Q: The target is an antitoxin SocA-like Panacea domain-containing protein, with this sequence: MTTYDSTVVAKYLLALAYKKGIVLNVTKVQKLLFIAYGYFLARYNHVLLDEKPKAWPFGPVFPKTRKGVDFDKVIEVSDDSLKEIAGDPAVTEALNKIIDNYAPFSATQLSDWSHMPGSPWDKTTKETSFTWNQPIPNEYIKEYFSEIEI

The starting design is a 93-residue minibinder: MSRAYARRAFRRFYERARALAASGDYRALRRLIRQFIREMLRENPSRDELLEQFEEQLFDFAEASEGDPEEFDAVARIMWEFFRVFLEIRREQ

Predicted structure:
């Protein structure tokens, strides 16, 4: 299984959403990417994105994806930059499911969810040595997503 | 509320917020944040749309400062106080 550039995964998520007629902003993209990251850890024991999610005040984020994504431009699934990831059926199936199930939630609902007691973000921010932008341990993410159904 | 108007309003707020955070006057910072959120809710009654727009703006500043730990910490402080004040206002409704 492939570990992709985090920006490529973000672009593919946006392209799949666009194909469904769904517009995602930067904040929703971050939350859906985190769900995808956790899903692959729990289901496949695999790191999907080449960037660890960081603990920010508004929840888990992948900071580099903002730099590489132009939310004012449409990117389609046929774009040459997506050729490799679009040929990965495990990623395509997972991202479509995540969009269908979680894109309907509001920014507030997704933020509240990411802050819930026992979440990977919550456990990370309660560590004695915690500082903002600290990576969220894959161990916390895998454990959490192993106990829930996507 | 137009995206351009929200962006300009947020920039003015952020400049003031950074000054208060730098001076360590967190009570004044929280008061500024509360005033800003209440003003913006008058212009746009949807709390979810407001949060989304300001999350995007704060995200942009935080991403731009990630390589500078001191700058990032300042932005993160504003984000955290913003989030807390927003929750307080939501509970008052």
């Amino acid at each position: 299984m492939t570990t992709y550039d985090s920006t490529v995964v973000a672009k593919y998520l946006l392209a799949l959403a666009y194909k469904k007629g769904i517009v995602l902003n930067v904040t929703k993209v971050q939350k859906l990417l985190f769900i995808a990251y956790g899903y692959f850890l729990a289901r496949y024991n695999h790191v999907l994105l080449d960037e660890k999610p960081k603990a920010w005040p508004f929840g888990p984020v992948f900071p580099k994806t903002r730099k590489g994504v132009d939310f004012d431009k449409v990117i389609e699934v046929s774009d040459d930059s997506l050729k490799e990831i679009a040929g990965d059926p495990a990623v395509t199936e997972a991202l479509n499911k995540i969009i269908d199930n979680y894109a309907p939630f509001s920014a507030t609902q997704l933020s509240d969810w990411s802050h819930m007691p026992g979440s990977p973000w919550d456990k990370t921010t309660k560590e004695t040595s915690f500082t903002w932008n600290q990576p969220i341990p894959n161990e916390y993410i895998k454990e959490y997503f192993s106990e829930i159904e996507i | 509320m137009s995206r351009a108007y929200a962006r300009r309003a947020f920039r003015r707020f952020y400049e003031r917020a950074r000054a208060l955070a730098a001076s360590g006057d967190y009570r004044a910072l929280r008061r500024l944040i509360r005033q800003f959120i209440r003003e913006m809710l008058r212009e746009n009654p949807s709390r979810d749309e407001l949060l989304e727009q300001f999350e995007e703006q704060l995200f942009d500043f935080a991403e731009a400062s990630e390589g500078d730990p001191e700058e990032f910490d300042a932005v993160a402080r504003i984000m955290w106080e913003f989030f807390r004040v927003f929750l307080e206002i939501r509970r008052e409704q």

How does it sit on the target?

A: All the structures and outcomes here are computed predictions, not laboratory measurements. The binder lays helices 3 and 4 across a target loop carrying Trp56, Pro57 and Phe58. Binder residues Leu58, Phe59, Ala62, Phe72, Ala76, Met79, Trp80 and Phe83 surround that loop, and some also meet the target's Trp121 or Trp132. Around this nonpolar patch, the binder's Glu55, Asp60 and Arg90 form salt bridges with the target's Lys31, Arg66 and Asp112, respectively.

Q: The first round swaps binder Leu58 to Phe, in helix 3. What happens?

A: It scores far above the starting design and becomes the baseline, the design that later swaps build on. Both side chains lie against the target's own Phe58. A ring offers that aromatic neighbor a broader, flatter surface, which probably improves the fit. Binder Asp48 also gains a hydrogen bond to the backbone of target Thr108, and binder Leu51 reaches target Ala107.

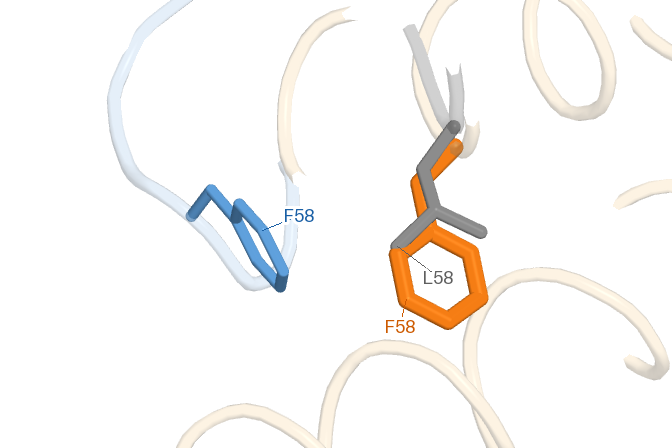
Binder Leu58 to Phe beside target Phe58, with the old side chain gray, the new one orange and the target blue. Dashes in these pictures mark polar contacts in a single prediction; a bond that most other predictions lack is treated as absent in the text.

Q: What about binder Ala76 to Gly, in helix 4?

A: That is predicted to be very harmful, so alanine stays. Its methyl group rests against the target's Pro57 and Trp132, which glycine hardly reaches. Glycine likely leaves a gap and loosens the helix, and new contacts from binder Asp73 to target Thr131 and Trp132 do not compensate.

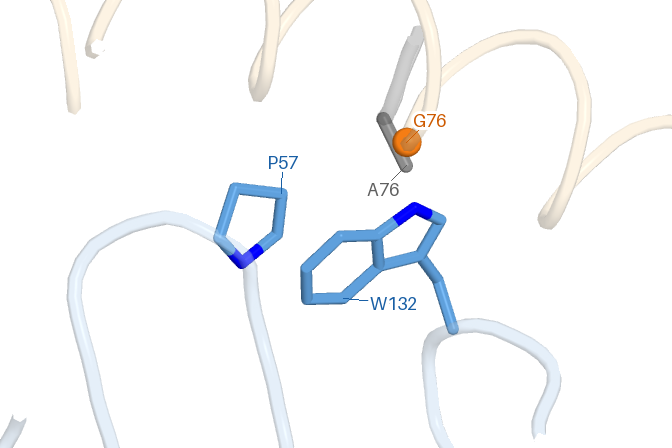
Binder Ala76 to Gly, with target Pro57 and Trp132.

Q: And binder Leu87 to Met, farther along that helix?

A: It scores about level with the baseline and is not kept. Leucine only grazes the target's Asp112, and methionine does little more, brushing Thr108 as well. Neither seems to contribute much at this polar edge.

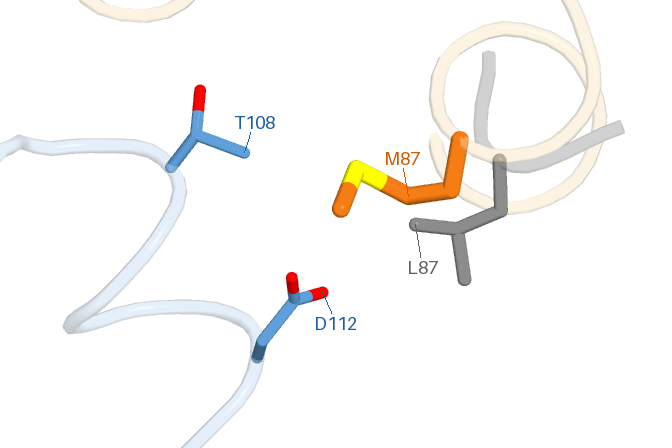
Binder Leu87 to Met, with target Thr108 and Asp112.

Q: How does binder Trp80 to Met fare, also in helix 4?

A: The design scores below the baseline, and tryptophan remains. Methionine meets the same target residues, Pro57, Trp121 and Trp132, but a thin chain presumably covers those rings less fully than a broad indole does. Some helix 3 contacts also disappear, including the one between binder Leu51 and target Ala107.

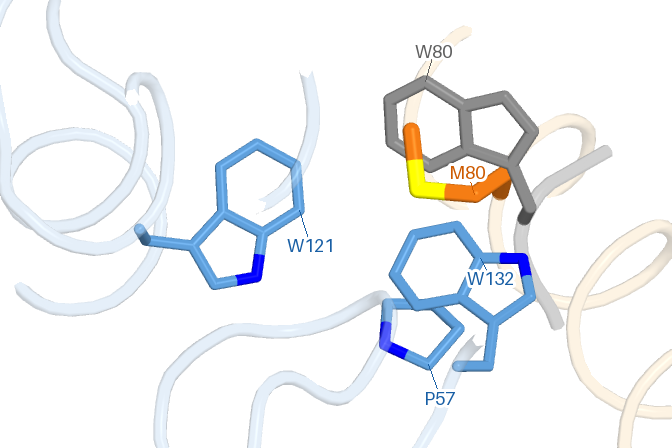
Binder Trp80 to Met, with target Pro57, Trp121 and Trp132.

Q: What does binder Phe82 to Ser do in the same helix?

A: This swap is predicted to be harmful and is dropped. The phenylalanine only skims target Phe58, and serine has no lasting contact with the target. However, the binder's Phe58 also loses touch with that target ring, which suggests that binder Phe82 helps hold the neighboring interface side chains in place.

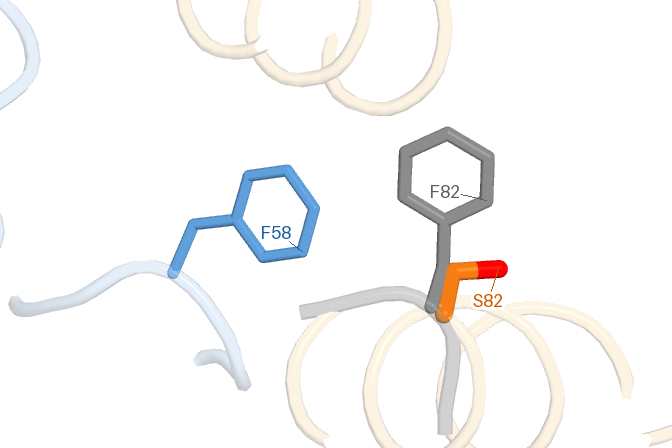
Binder Phe82 to Ser, with target Phe58.

Q: Next is binder Ala62 to Phe, in helix 3. How does it compare?

A: It scores far below the baseline, so alanine is retained. Alanine sits against target Trp56. Phenylalanine touches target Pro57 too, while binder Glu66 loses its contact with target Pro63. A plausible reading is that the ring is too bulky for this close approach and shifts the end of the helix.

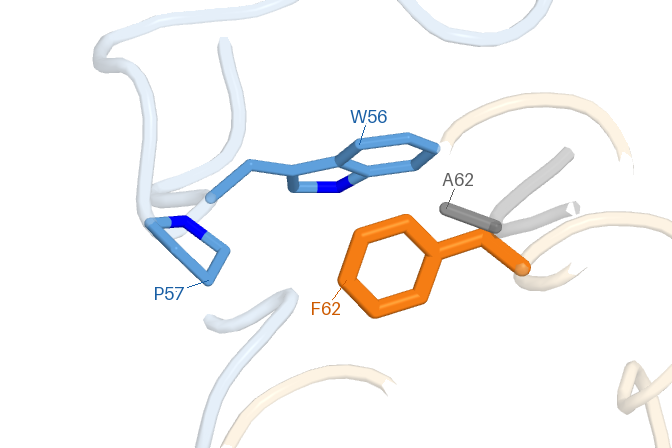
Binder Ala62 to Phe, with target Trp56 and Pro57.

Q: And binder Phe54 to Leu, earlier in helix 3?

A: That is predicted to be harmless, with no gain, and the baseline stands. The ring's glancing contact with target Phe58 goes, as does the contact between binder Phe59 and target Val26. Neither appears to matter much.

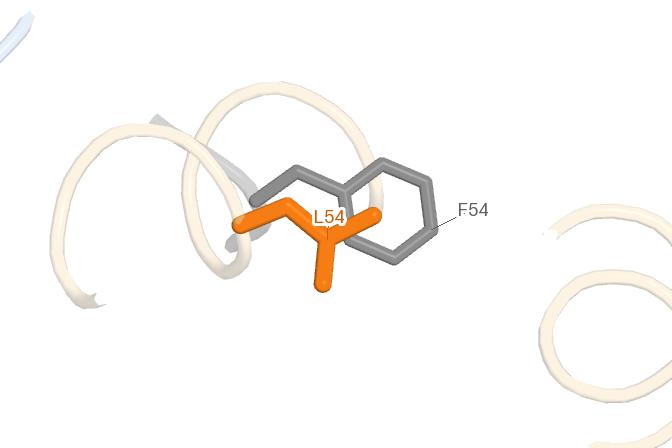
Binder Phe54 to Leu, with no target residue close enough to show.

Q: What comes of binder Arg18 to Leu, in helix 1?

A: The result is essentially unchanged, and arginine stays. Neither side chain keeps any contact with the target, which is probably why removing the charge makes so little difference.

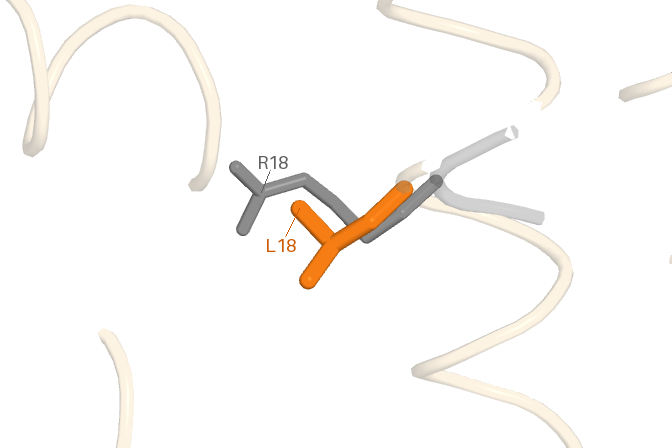
Binder Arg18 to Leu, with no target residue near enough to be drawn.

Q: How about binder Arg90 to His, in helix 4?

A: This round scores below the baseline and is set aside. Histidine still leans on target Thr108, but the salt bridge to target Asp112 is gone. Being shorter and mostly uncharged, histidine is likely a poorer partner for that carboxylate.

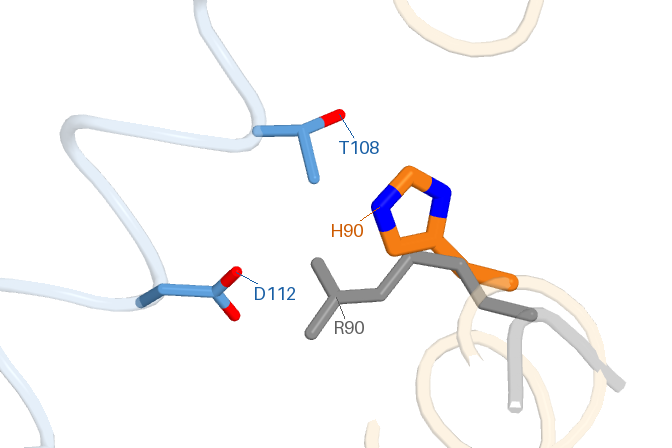
Binder Arg90 to His, with target Thr108 and Asp112.

Q: What happens with binder Glu55 to Asp, in helix 3?

A: It is predicted to be helpful, and Asp55 joins Phe58 in the baseline. Glutamate lies against the target's Thr27 and Phe58 and pairs with its Lys31. Aspartate, one carbon shorter, stays against target Phe58, hydrogen-bonds to target Thr27, and engages target Arg66 through a salt bridge and a backbone hydrogen bond.

The neighbors adjust too: binder Asp60 gives up its bridge to target Arg66, while binder Glu63 gains one to target Lys67. The shorter acid seems better placed for this polar patch, though the benefit cannot be pinned on one bond.

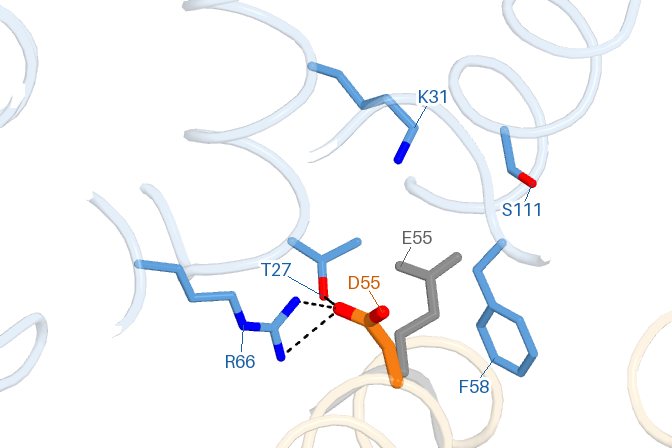
Binder Glu55 to Asp, with target Thr27, Lys31, Phe58, Arg66 and Ser111.

Q: And binder Met79 to Gln, in helix 4?

A: The swap scores far below the new baseline and is discarded. Both residues contact the target's Pro57 and Phe58, but glutamine brings a polar amide to that nonpolar surface, where it probably sheds water without finding hydrogen-bond partners. The contact between binder Phe58 and target Phe58 is lost as well.

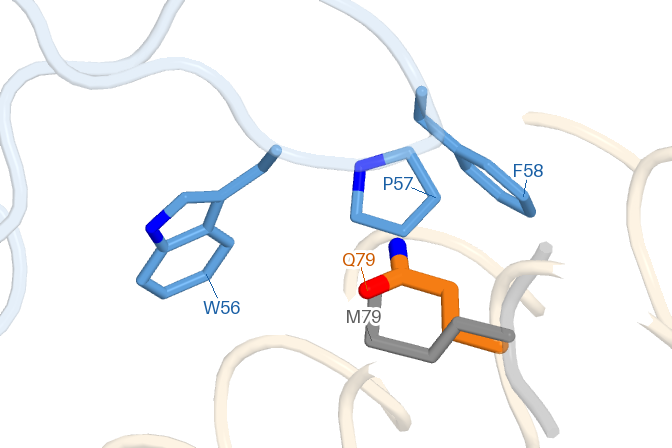
Binder Met79 to Gln, with target Trp56, Pro57 and Phe58.

Q: Where does binder Glu52 to Val, in helix 3, leave the design?

A: About level with the baseline, so glutamate remains. It hydrogen-bonds to the target's Asn25 and touches its Thr27 and Ala107, whereas valine merely rests against Asn25. Binder Asp48 picks up contacts with target Ser106 and Ala107, which may offset the loss.

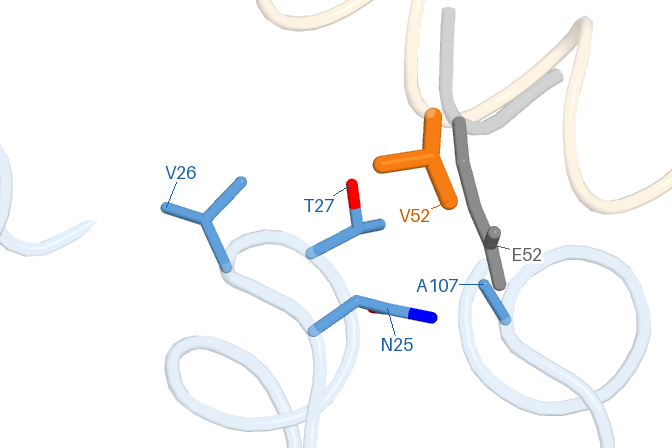
Binder Glu52 to Val, with target Asn25, Val26, Thr27 and Ala107.

Q: What about binder Phe58 to Met, in helix 3?

A: It is predicted to be strongly harmful, and phenylalanine stays. Methionine fails to hold the contact with target Phe58, and binder Asp48 loses its hydrogen bond to the backbone of target Thr108. With leucine and methionine both far behind phenylalanine, the position appears to need the ring's shape as well as its nonpolar character.

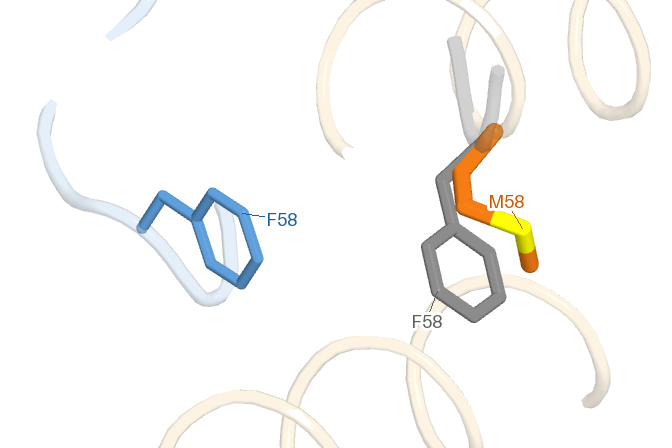
Binder Phe58 to Met, with target Phe58.

Q: How does binder Arg90 to Asn turn out, in helix 4?

A: Asparagine scores below the baseline and is not adopted. It makes only faint contact with target Thr108 and cannot replace the salt bridge to target Asp112. Histidine loses the same bridge, so a long, positively charged side chain looks like the useful feature.

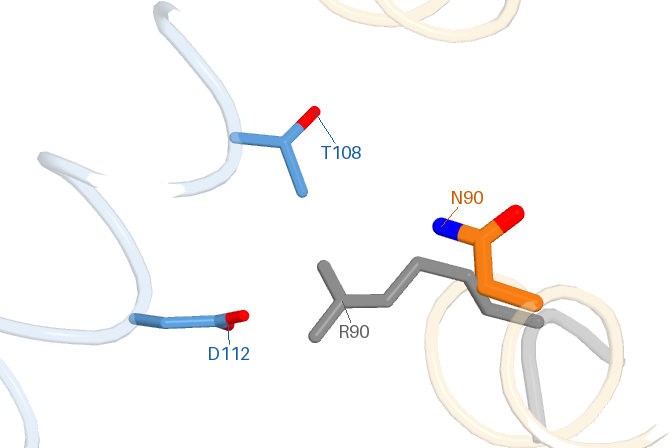
Binder Arg90 to Asn, with target Thr108 and Asp112.

Q: And binder Asp55 to Tyr, in helix 3?

A: That swap is predicted to be harmful, so aspartate is retained. Tyrosine lies against the target's Thr27 and Phe58 but gives up the polar bonds to its Thr27 and Arg66. Binder Asp60 recovers its bridge to target Arg66, yet the site evidently suits a short acid better than a bulky ring.

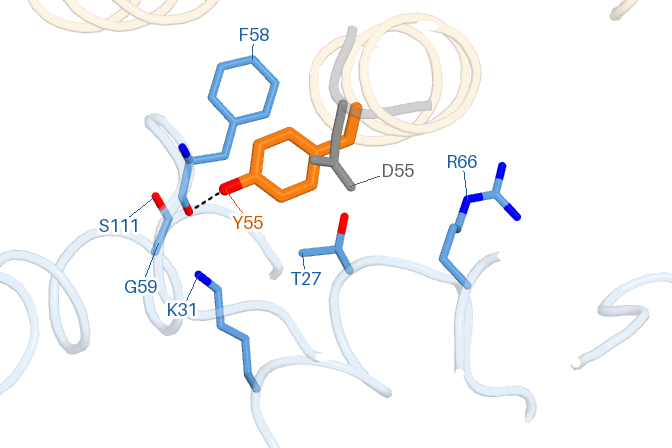
Binder Asp55 to Tyr, with target residues including Thr27, Lys31, Phe58 and Arg66.

Q: What does binder Ala76 to Thr do in helix 4?

A: It is predicted to be harmless but no better, leaving the baseline as it is. Threonine keeps the contact with target Trp132 and loses the one with target Pro57, while binder Met79 reaches target Trp56. The gains and losses may roughly cancel.

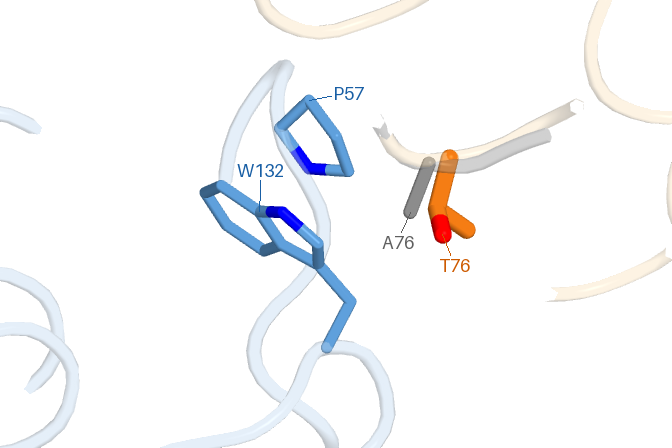
Binder Ala76 to Thr, with target Pro57 and Trp132.

Q: And binder Ala76 to Met, at the same spot?

A: Methionine scores above the baseline and is carried forward. It keeps alanine's contacts with the target's Pro57 and Trp132 and extends to its Trp56. The long, flexible, nonpolar chain probably fills space among those rings. Binder Glu66 also takes over the bridge to target Lys67 from binder Glu63, but that happens with threonine too, so it is a less likely explanation.

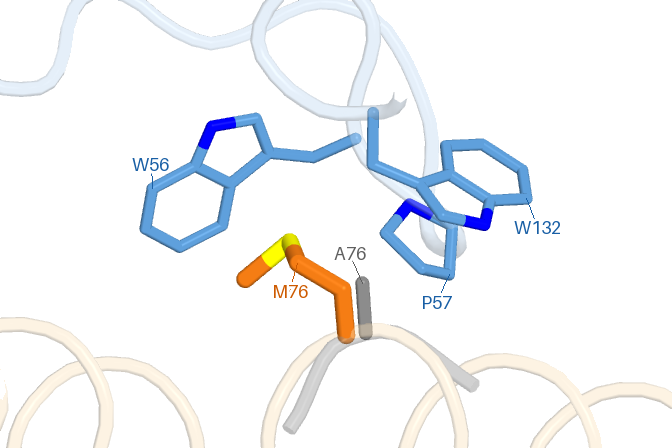
Binder Ala76 to Met, with target Trp56, Pro57 and Trp132.

Q: How does binder Met76 to Leu compare?

A: The two score about the same, and methionine stays. Leucine loses target Pro57 but still spans target Trp56 and Trp132. The binder's Phe58 and Phe72 slip away from the target's Phe58 and Trp56, respectively, and the contacts do not explain why that costs so little. Still, methionine and leucine both reach target Trp56, which may be their advantage over the smaller residues.

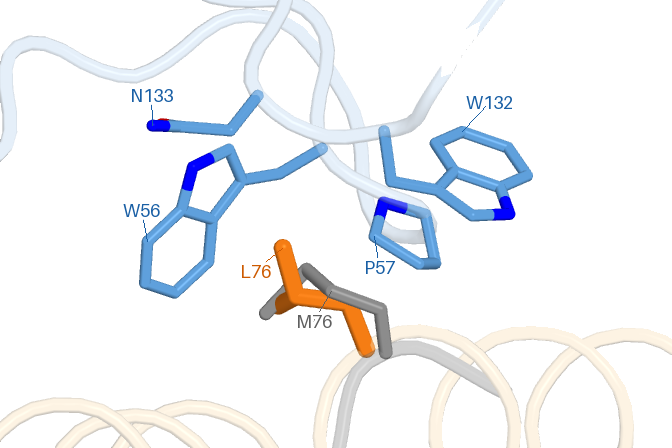
Binder Met76 to Leu, with target Trp56, Pro57, Trp132 and Asn133.

Q: Which design comes out best overall?

A: The one combining Leu58 to Phe, Glu55 to Asp and Ala76 to Met. It scores far above the start, and its interface is predicted with confidence. Its sequence is: MSRAYARRAFRRFYERARALAASGDYRALRRLIRQFIREMLRENPSRDELLEQFDEQFFDFAEASEGDPEEFDAVMRIMWEFFRVFLEIRREQ

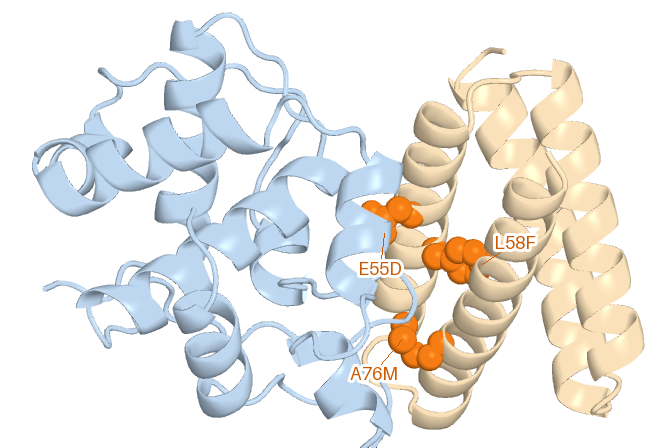
The whole final complex, with the target pale blue, the binder pale orange and the side chains changed from the start as orange spheres.

Q: So what does this target want from a binder?

A: The predictions favor a snug nonpolar cover over the target's Trp56, Pro57, Phe58 and Trp132. On the binder, that means an aromatic ring at 58, a longer nonpolar chain such as methionine or leucine at 76, methionine at 79 and tryptophan at 80, with a small residue at 62 and Phe82 as likely support.

Around that patch, they favor binder Arg90 paired with target Asp112, and a short acid at binder position 55. In the final design that aspartate retains its hydrogen bond to target Thr27, though its bridge to target Arg66 no longer appears. Binder positions 18, 52, 54 and 87 each tolerate the one swap tried.

The binder changes the predictions disfavor are glycine at 76, a bulky ring at 55 or 62, a polar residue at 79 or 82, methionine in place of the rings at 58 or 80, and loss of the positive charge at 90.